Substitutions in a minibinder against a Chlamydiota acyltransferase

The target was 1-acyl-sn-glycerol-3-phosphate acyltransferase from Chlamydiota.

Target sequence: MIKPNWASDHSLSFLYRMVIFFTWLFFKVLYRHKVYGLKHIYKGSAIIAANHSSFYDPPILAISWPEEVHFLARESLFKPALFGPFIRKLNSHPVQGDTSNIRAFKVIQELLASGKKVILFPEGTRAYEDRLGELKSGVAFLVLRSQTAVIPTYIHGTFSIWNRERKLPKLWGKTACIFGSPISYERFQGLDKKQAQKALTESLAESIQNLRTWYEGGAEGDPP

Starting binder sequence: SPDEAMRAFLSAFGEALRRGDLRKATRILVQFMLYVFAQLSGGADPEEALEIHEEQVRRIQRS

Predicted structure:
């Protein structure tokens, strides 16, 4: 009997779940990690877009969202014969590092078309200060082009623990991940393409900042 | 090399577990986790992915 592809995918999901569990345990024990905004869980495809200040931000998103999430990674990381297959099983997808980006765009669109969540950091790099930097428009372009949504997300505490100036993380601190209300492409359909990208980018930035304010204000009730 | 780091991790972690040295096994696991986090974040820079997509947006917008 020919087994469906998801029997093989089930095996890969198990390895992913094991890695996620130990990573979750690490952050829970060491940094008392907390997740907020799980009422905003959105079934179907979306971009999970968060502020970025640390090497810890991708793994924090992976343990905080209750489904499998997907990442993009530099193609060169996939060349090692052992490490490459390992990170591929962790839902990392290779993208080229040159200016020809049709493959990266297609990879993201294919993931979104199959109902997956894709993690992107709209600041484009880890922040130099503990505050939200200027957002690039790439996430907005993808949301509008793919007719999907972005989930604004605030990651707390990782700048002080392992920002770009540190070689090693602090072994203490507090982390949190706060998921906000999804921003649908539909809210911007009345605008021309450039105006829609700008408006969505501004809404995303405002939402992430509002989540930060909500968390720092005591994290009472549900995040906006 | 990432493959060398993985092999070193598997060997050292397995040996620590066989000896029942949980303190050492934990330390080795944490060291490997931090290595992986740095490799994926450093090599999987979201800025690079976003820059590629923004270049495509500019090319489309220029037409």
């Amino acid at each position: 009997m020919i087994k469906p592809n998801w029997a093989s995918d089930h095996s890969l999901s198990f390895l992913y779940r094991m890695v996620i569990f130990f990573t979750w345990l690490f952050f829970k024990v060491l940094y008392r990690h907390k997740v907020y905004g799980l009422k905003h869980i959105y079934k179907g495809s979306a971009i999970i877009a968060a502020n970025h200040s640390s090497f810890y931000d991708p793994p924090i998103l992976a343990i905080s969202w209750p489904e499998e999430v997907h990442f993009l990674a530099r193609e060169s990381l996939f060349k090692p014969a052992l490490f490459g297959p390992f990170i591929r099983k962790l839902n990392s997808h290779p993208v080229q590092g040159d200016t020809s980006n049709i493959r990266a765009f297609k990879v993201i669109q294919e993931l979104l078309a199959s109902g997956k969540k894709v993690i992107l950091f709209p600041e484009g790099t880890r922040a130099y200060e503990d505050r939200l930097g200027e957002l690039k428009s790439g996430v907005a372009f993808l949301v509008l082009r793919s007719q999907t949504a972005v989930i604004p997300t605030y990651i707390h505490g990782t700048f002080s623990i392992w920002n770009r100036e540190r070689k090693l993380p602090k072994l203490w601190g507090k982390t949190a991940c706060i998921f906000g209300s999804p921003i649908s492409y539909e809210r911007f359909q009345g605008l021309d393409k450039k105006q829609a990208q700008k408006a969505l980018t501004e809404s995303l930035a405002e939402s992430i900042q509002n989540l930060r304010t909500w968390y720092e204000g005591g994290a009472e009730g549900d995040p906006p | 090399s990432p493959d060398e780091a993985m092999r070193a991790f598997l060997s050292a972690f397995g040996e620590a577990l066989r000896r029942g040295d949980l303190r050492k096994a934990t330390r080795i696991l944490v060291q490997f986790m931090l290595y992986v986090f740095a490799q994926l974040s450093g090599g999987a820079d979201p800025e690079e992915a976003l820059e590629i997509h923004e270049e495509q947006v500019r090319r489309i917008q220029r037409s």

All structures described here were predicted, and every judgment of binding was computed from their interfaces rather than measured.

The first design, P46D in the binder's third helix, was predicted to improve binding over the start. Pro46 had no consistent partner, whereas Asp46 formed a salt bridge with target Arg126. The binder also shifted, pairing its Glu48 with target Arg164. An acidic side chain probably suited this basic patch, and the design became the running best.

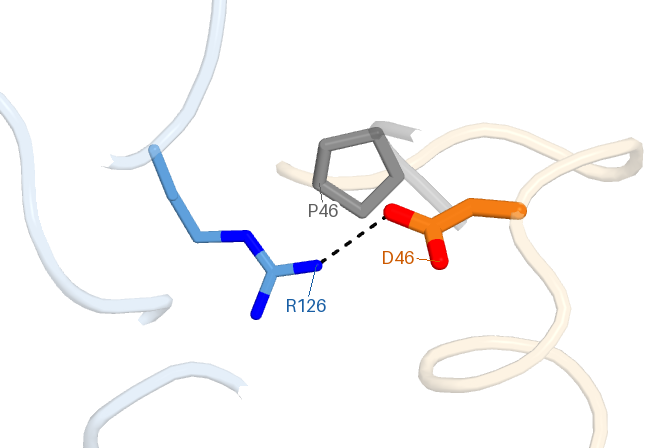
P46D beside target Arg126, with the old binder laid onto the new pose, the old side chain in gray, the new one in orange and the target in blue. In every panel, a dashed line is a polar contact in that particular model; some don't hold up in repeat predictions, and the text doesn't count them.

S41L, in the second helix, was computed to be strongly unfavorable. Like the serine, Leu41 lay against target Phe55 and Pro58, but the binder moved, and its Phe37 lost target Thr23 and Phe27 while its Gln39 lost target Phe83. The site may have had too little room for leucine, and Ser41 stayed.

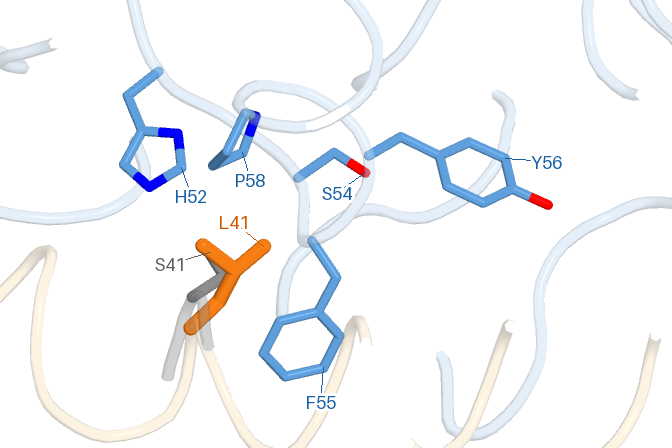
S41L among target His52, Ser54, Phe55, Tyr56 and Pro58.

With Q39L in the second helix and G43E in the following loop, predicted affinity increased. Leu39 kept the glutamine's contacts with target Leu77 and Phe83, now matching them with a nonpolar side chain, and its backbone hydrogen-bonded to target Arg74. Gly43 had only grazed Arg74, whereas Glu43 made a hydrogen bond to target Thr125 and a salt bridge with target Arg164. Either substitution could have helped, and both were carried into the running best.

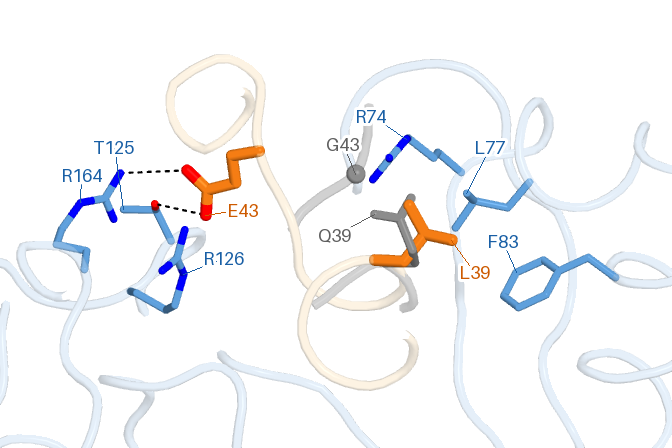
Q39L and G43E with target Arg74, Leu77, Phe83, Thr125, Arg126 and Arg164.

H53E, in the third helix, gave a poorer predicted binder. His53 had rested against target Trp162 and hydrogen-bonded to the backbone of target Lys167, while Glu53 found no lasting partner. The pose shifted, and the salt bridges from binder Glu43 and Asp45 to target Arg164 disappeared. The histidine had plausibly helped hold this helix in place, and it was retained.

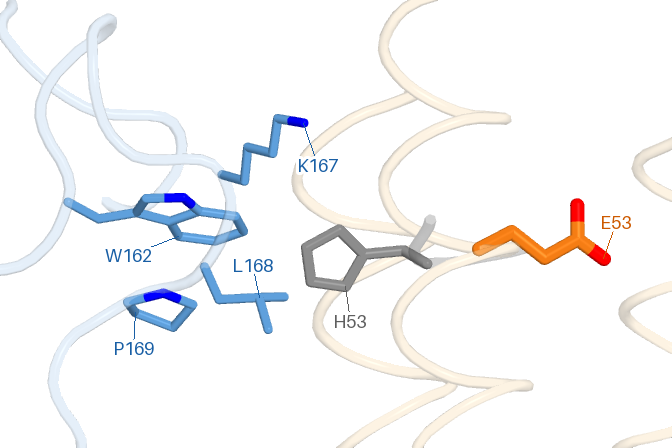
H53E near target Trp162, Lys167, Leu168 and Pro169.

L39H was predicted to impair binding. His39 only brushed target Arg74 and Leu77, giving up the leucine's close fit against target Leu77 and Phe83 and its backbone hydrogen bond. A polar ring was probably a worse match for these hydrophobic neighbors, and Leu39 remained.

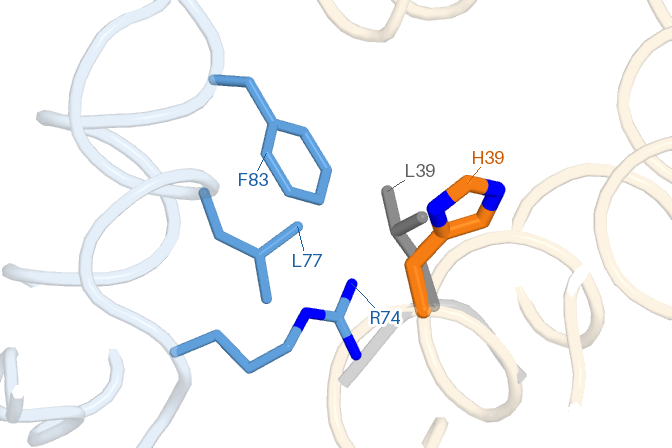
L39H with target Arg74, Leu77 and Phe83.

With R7N in the first helix, predicted affinity decreased sharply. Arg7 had leaned on target Leu82, which the shorter asparagine scarcely reached. Farther away, the backbones of binder Leu39 and Gly42 lost their hydrogen bonds to target Arg74, and binder Glu43 traded target Arg164 for Arg126. Losing the arginine's long aliphatic stem may have loosened the fit, and the substitution was dropped.

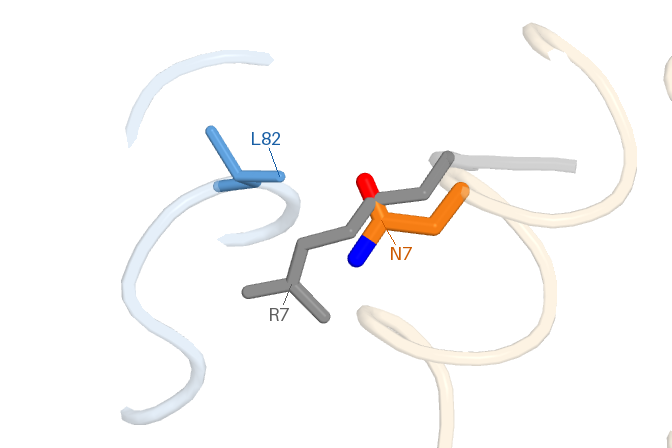
R7N beside target Leu82.

R7L, at the same position, was computed to be unfavorable against the running best. Leu7 preserved the contact with target Leu82, perhaps explaining why it cost less than asparagine, but the same distant bonds to target Arg74 and Arg164 were lost. The local contacts did not explain the advantage of Arg7, which was kept.

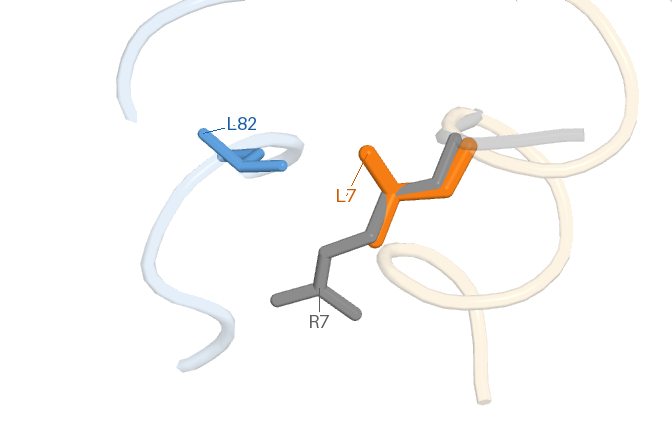
R7L beside target Leu82.

The H53Q design was a poorer predicted binder and was set aside. Gln53 reproduced neither the histidine's contact with target Trp162 nor its hydrogen bond to target Lys167, and bonds to target Arg74 and Arg164 again disappeared. Since neutral glutamine and charged glutamate both fell short, loss of the ring's interactions was a likelier cause than charge alone.

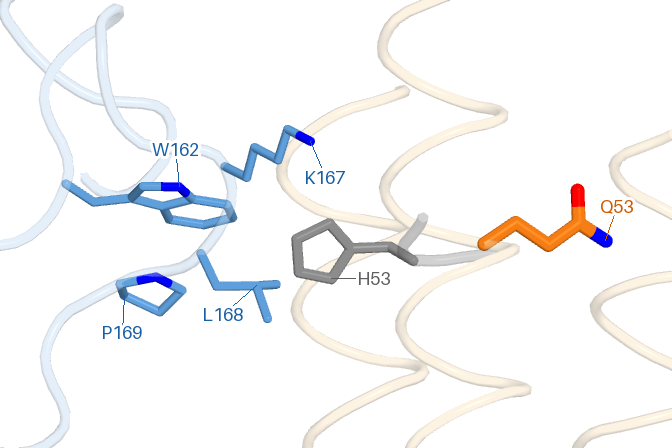
H53Q near target Trp162, Lys167, Leu168 and Pro169.

A38R, in the second helix, was computed to be favorable. Ala38 had touched only target Phe55. Arg38 kept that contact, extended to target Trp162 and hydrogen-bonded to the backbone of target Lys167, as suits a long side chain with a donor at its tip. Binder Glu43 gained a salt bridge and a backbone-directed hydrogen bond with target Arg126, although the binder's backbone bonds to target Arg74 and its Asp45 bridge to target Arg164 were lost. Those Arg126 contacts had also appeared with R7N and H53Q, so the arginine's own interactions were the likelier benefit. This design became the running best.

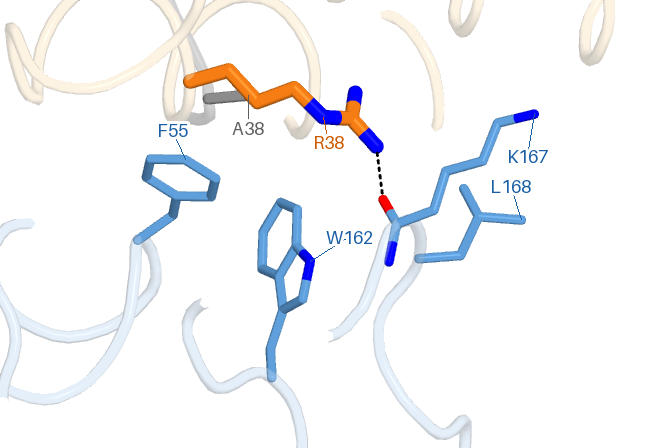
A38R with target Phe55, Trp162, Lys167 and Leu168.

Together, the loop substitutions G42S and E43K were predicted to impair binding. Ser42, like the glycine, made only glancing contact. Glu43 had hydrogen-bonded to target His52, Thr125 and the Arg126 backbone and formed a salt bridge with Arg126, whereas Lys43 merely skimmed target Arg74 and Gly124. The binder shifted, and its Asp46 lost a salt bridge that had by then formed with Arg74. Charge reversal in a basic region was a plausible cause, though neither substitution was tested alone. Neither was kept.

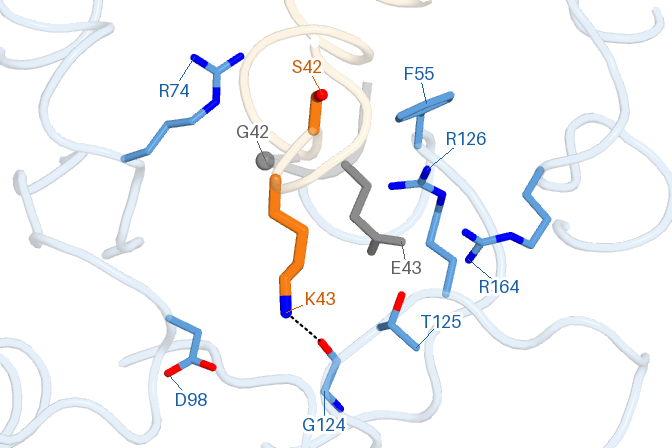
G42S and E43K with surrounding target residues, including Arg74, Gly124, Thr125 and Arg126.

With L34V in the second helix, predicted affinity decreased. Leu34 had spanned target Tyr56, Trp162 and Pro169, but the shorter valine no longer reached Tyr56. New contacts elsewhere apparently did not compensate, and the leucine stayed.

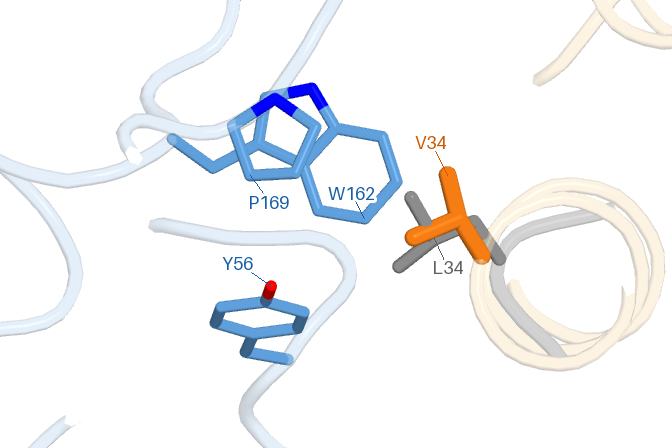
L34V among target Tyr56, Trp162 and Pro169.

F37Y, a turn farther along that helix, left predicted affinity about the same. Tyr37 kept the phenylalanine's contacts with target Tyr56 and Pro59 but lost Trp162, while the backbone of binder Leu39 regained its bond to target Arg74. The added hydroxyl seemed tolerated without offering an advantage, and the running best kept Phe37.

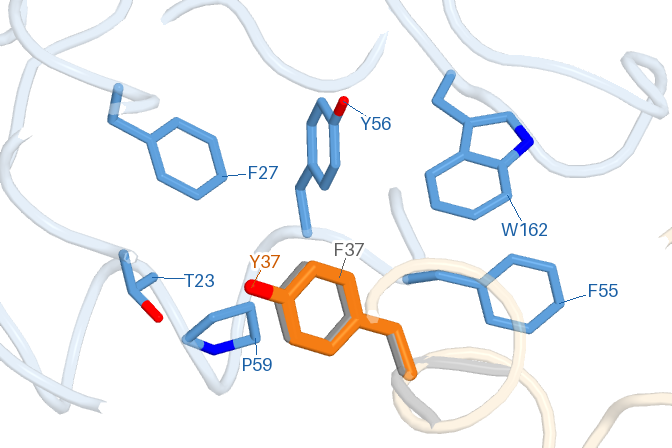
F37Y with target Thr23, Phe27, Phe55, Tyr56, Pro59 and Trp162.

F32Y, also in the second helix, was computed to be roughly neutral. Phe32 had sat against target Phe86, while Tyr32 made only light contact with target Phe83 and Phe86. This suggested that close packing here contributed little. The substitution was not adopted.

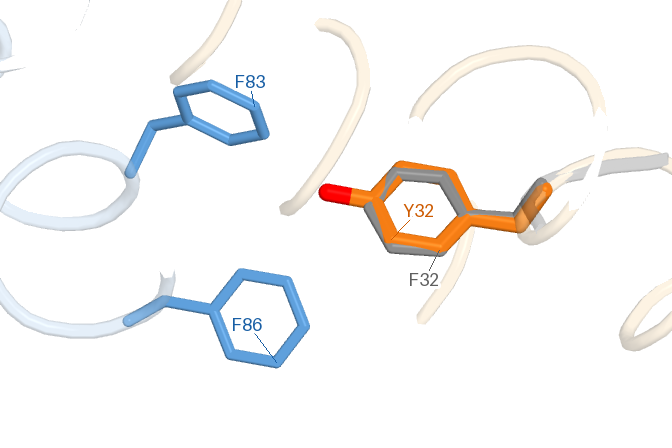
F32Y beside target Phe83 and Phe86.

R38F was predicted to impair binding severely. Phe38 still met target Phe55 and Trp162 but could not supply the arginine's hydrogen bond to the backbone of target Lys167. Binder Glu43 also lost its packing against target Thr125 and its bond to the target Arg126 backbone. With both alanine and phenylalanine inferior to arginine, the polar tip probably mattered beyond simply filling the space, and Arg38 was retained.

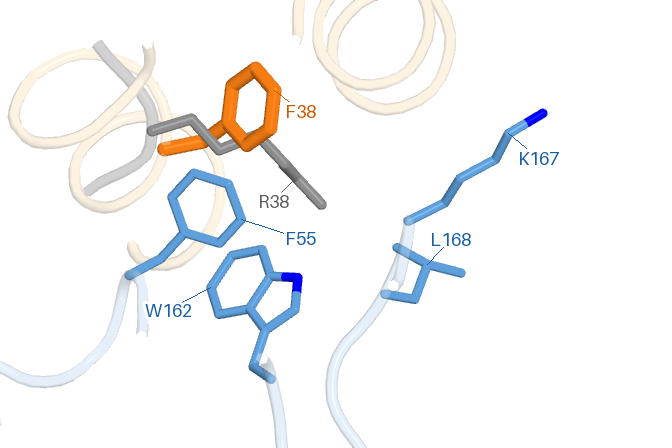
R38F with target Phe55, Trp162, Lys167 and Leu168.

The L29F design, altered earlier in the second helix, was a comparable predicted binder to the running best. Both leucine and phenylalanine lay against target Phe22, and the larger ring found no additional partner. Either hydrophobic side chain appeared adequate, and Leu29 remained.

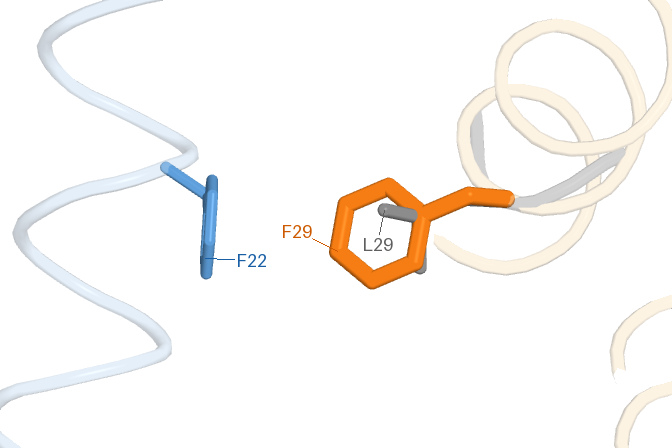
L29F beside target Phe22.

The best design overall carried A38R, Q39L, G43E and P46D. It was a far better predicted binder than the start, and its interface was modelled with confidence.

Final binder sequence: SPDEAMRAFLSAFGEALRRGDLRKATRILVQFMLYVFRLLSGEADDEEALEIHEEQVRRIQRS

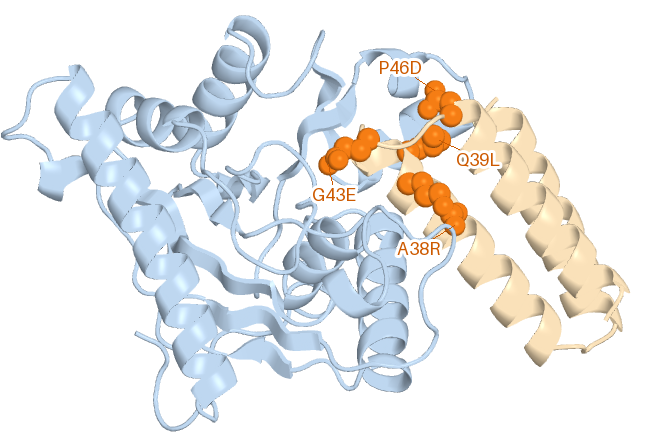
The final complex, with the target in pale blue, the binder in pale orange and the side chains that differ from the start as orange spheres.

The predictions favored a binder whose second helix presented a largely hydrophobic face, with leucine at 34 reaching target Tyr56, Trp162 and Pro169, an aromatic ring at 37 against target Tyr56 and Pro59, and leucine at 39 against target Leu77 and Phe83. They also favored arginine at 38, bonded to the target Lys167 backbone, and acidic side chains at 43 and 46 facing the basic region around target Arg74, Arg126 and Arg164. Arginine was preferred at 7, beside target Leu82, and histidine at 53, although His53 was tested only before Arg38 took up the same partners. Conservative changes at 29, 32 and 37 made little computed difference. The predictions argued against a bulky side chain at 41, a shorter one at 7 or 34, a polar ring at 39, a side chain unable to donate a hydrogen bond at 38, and probably a positive charge at 43.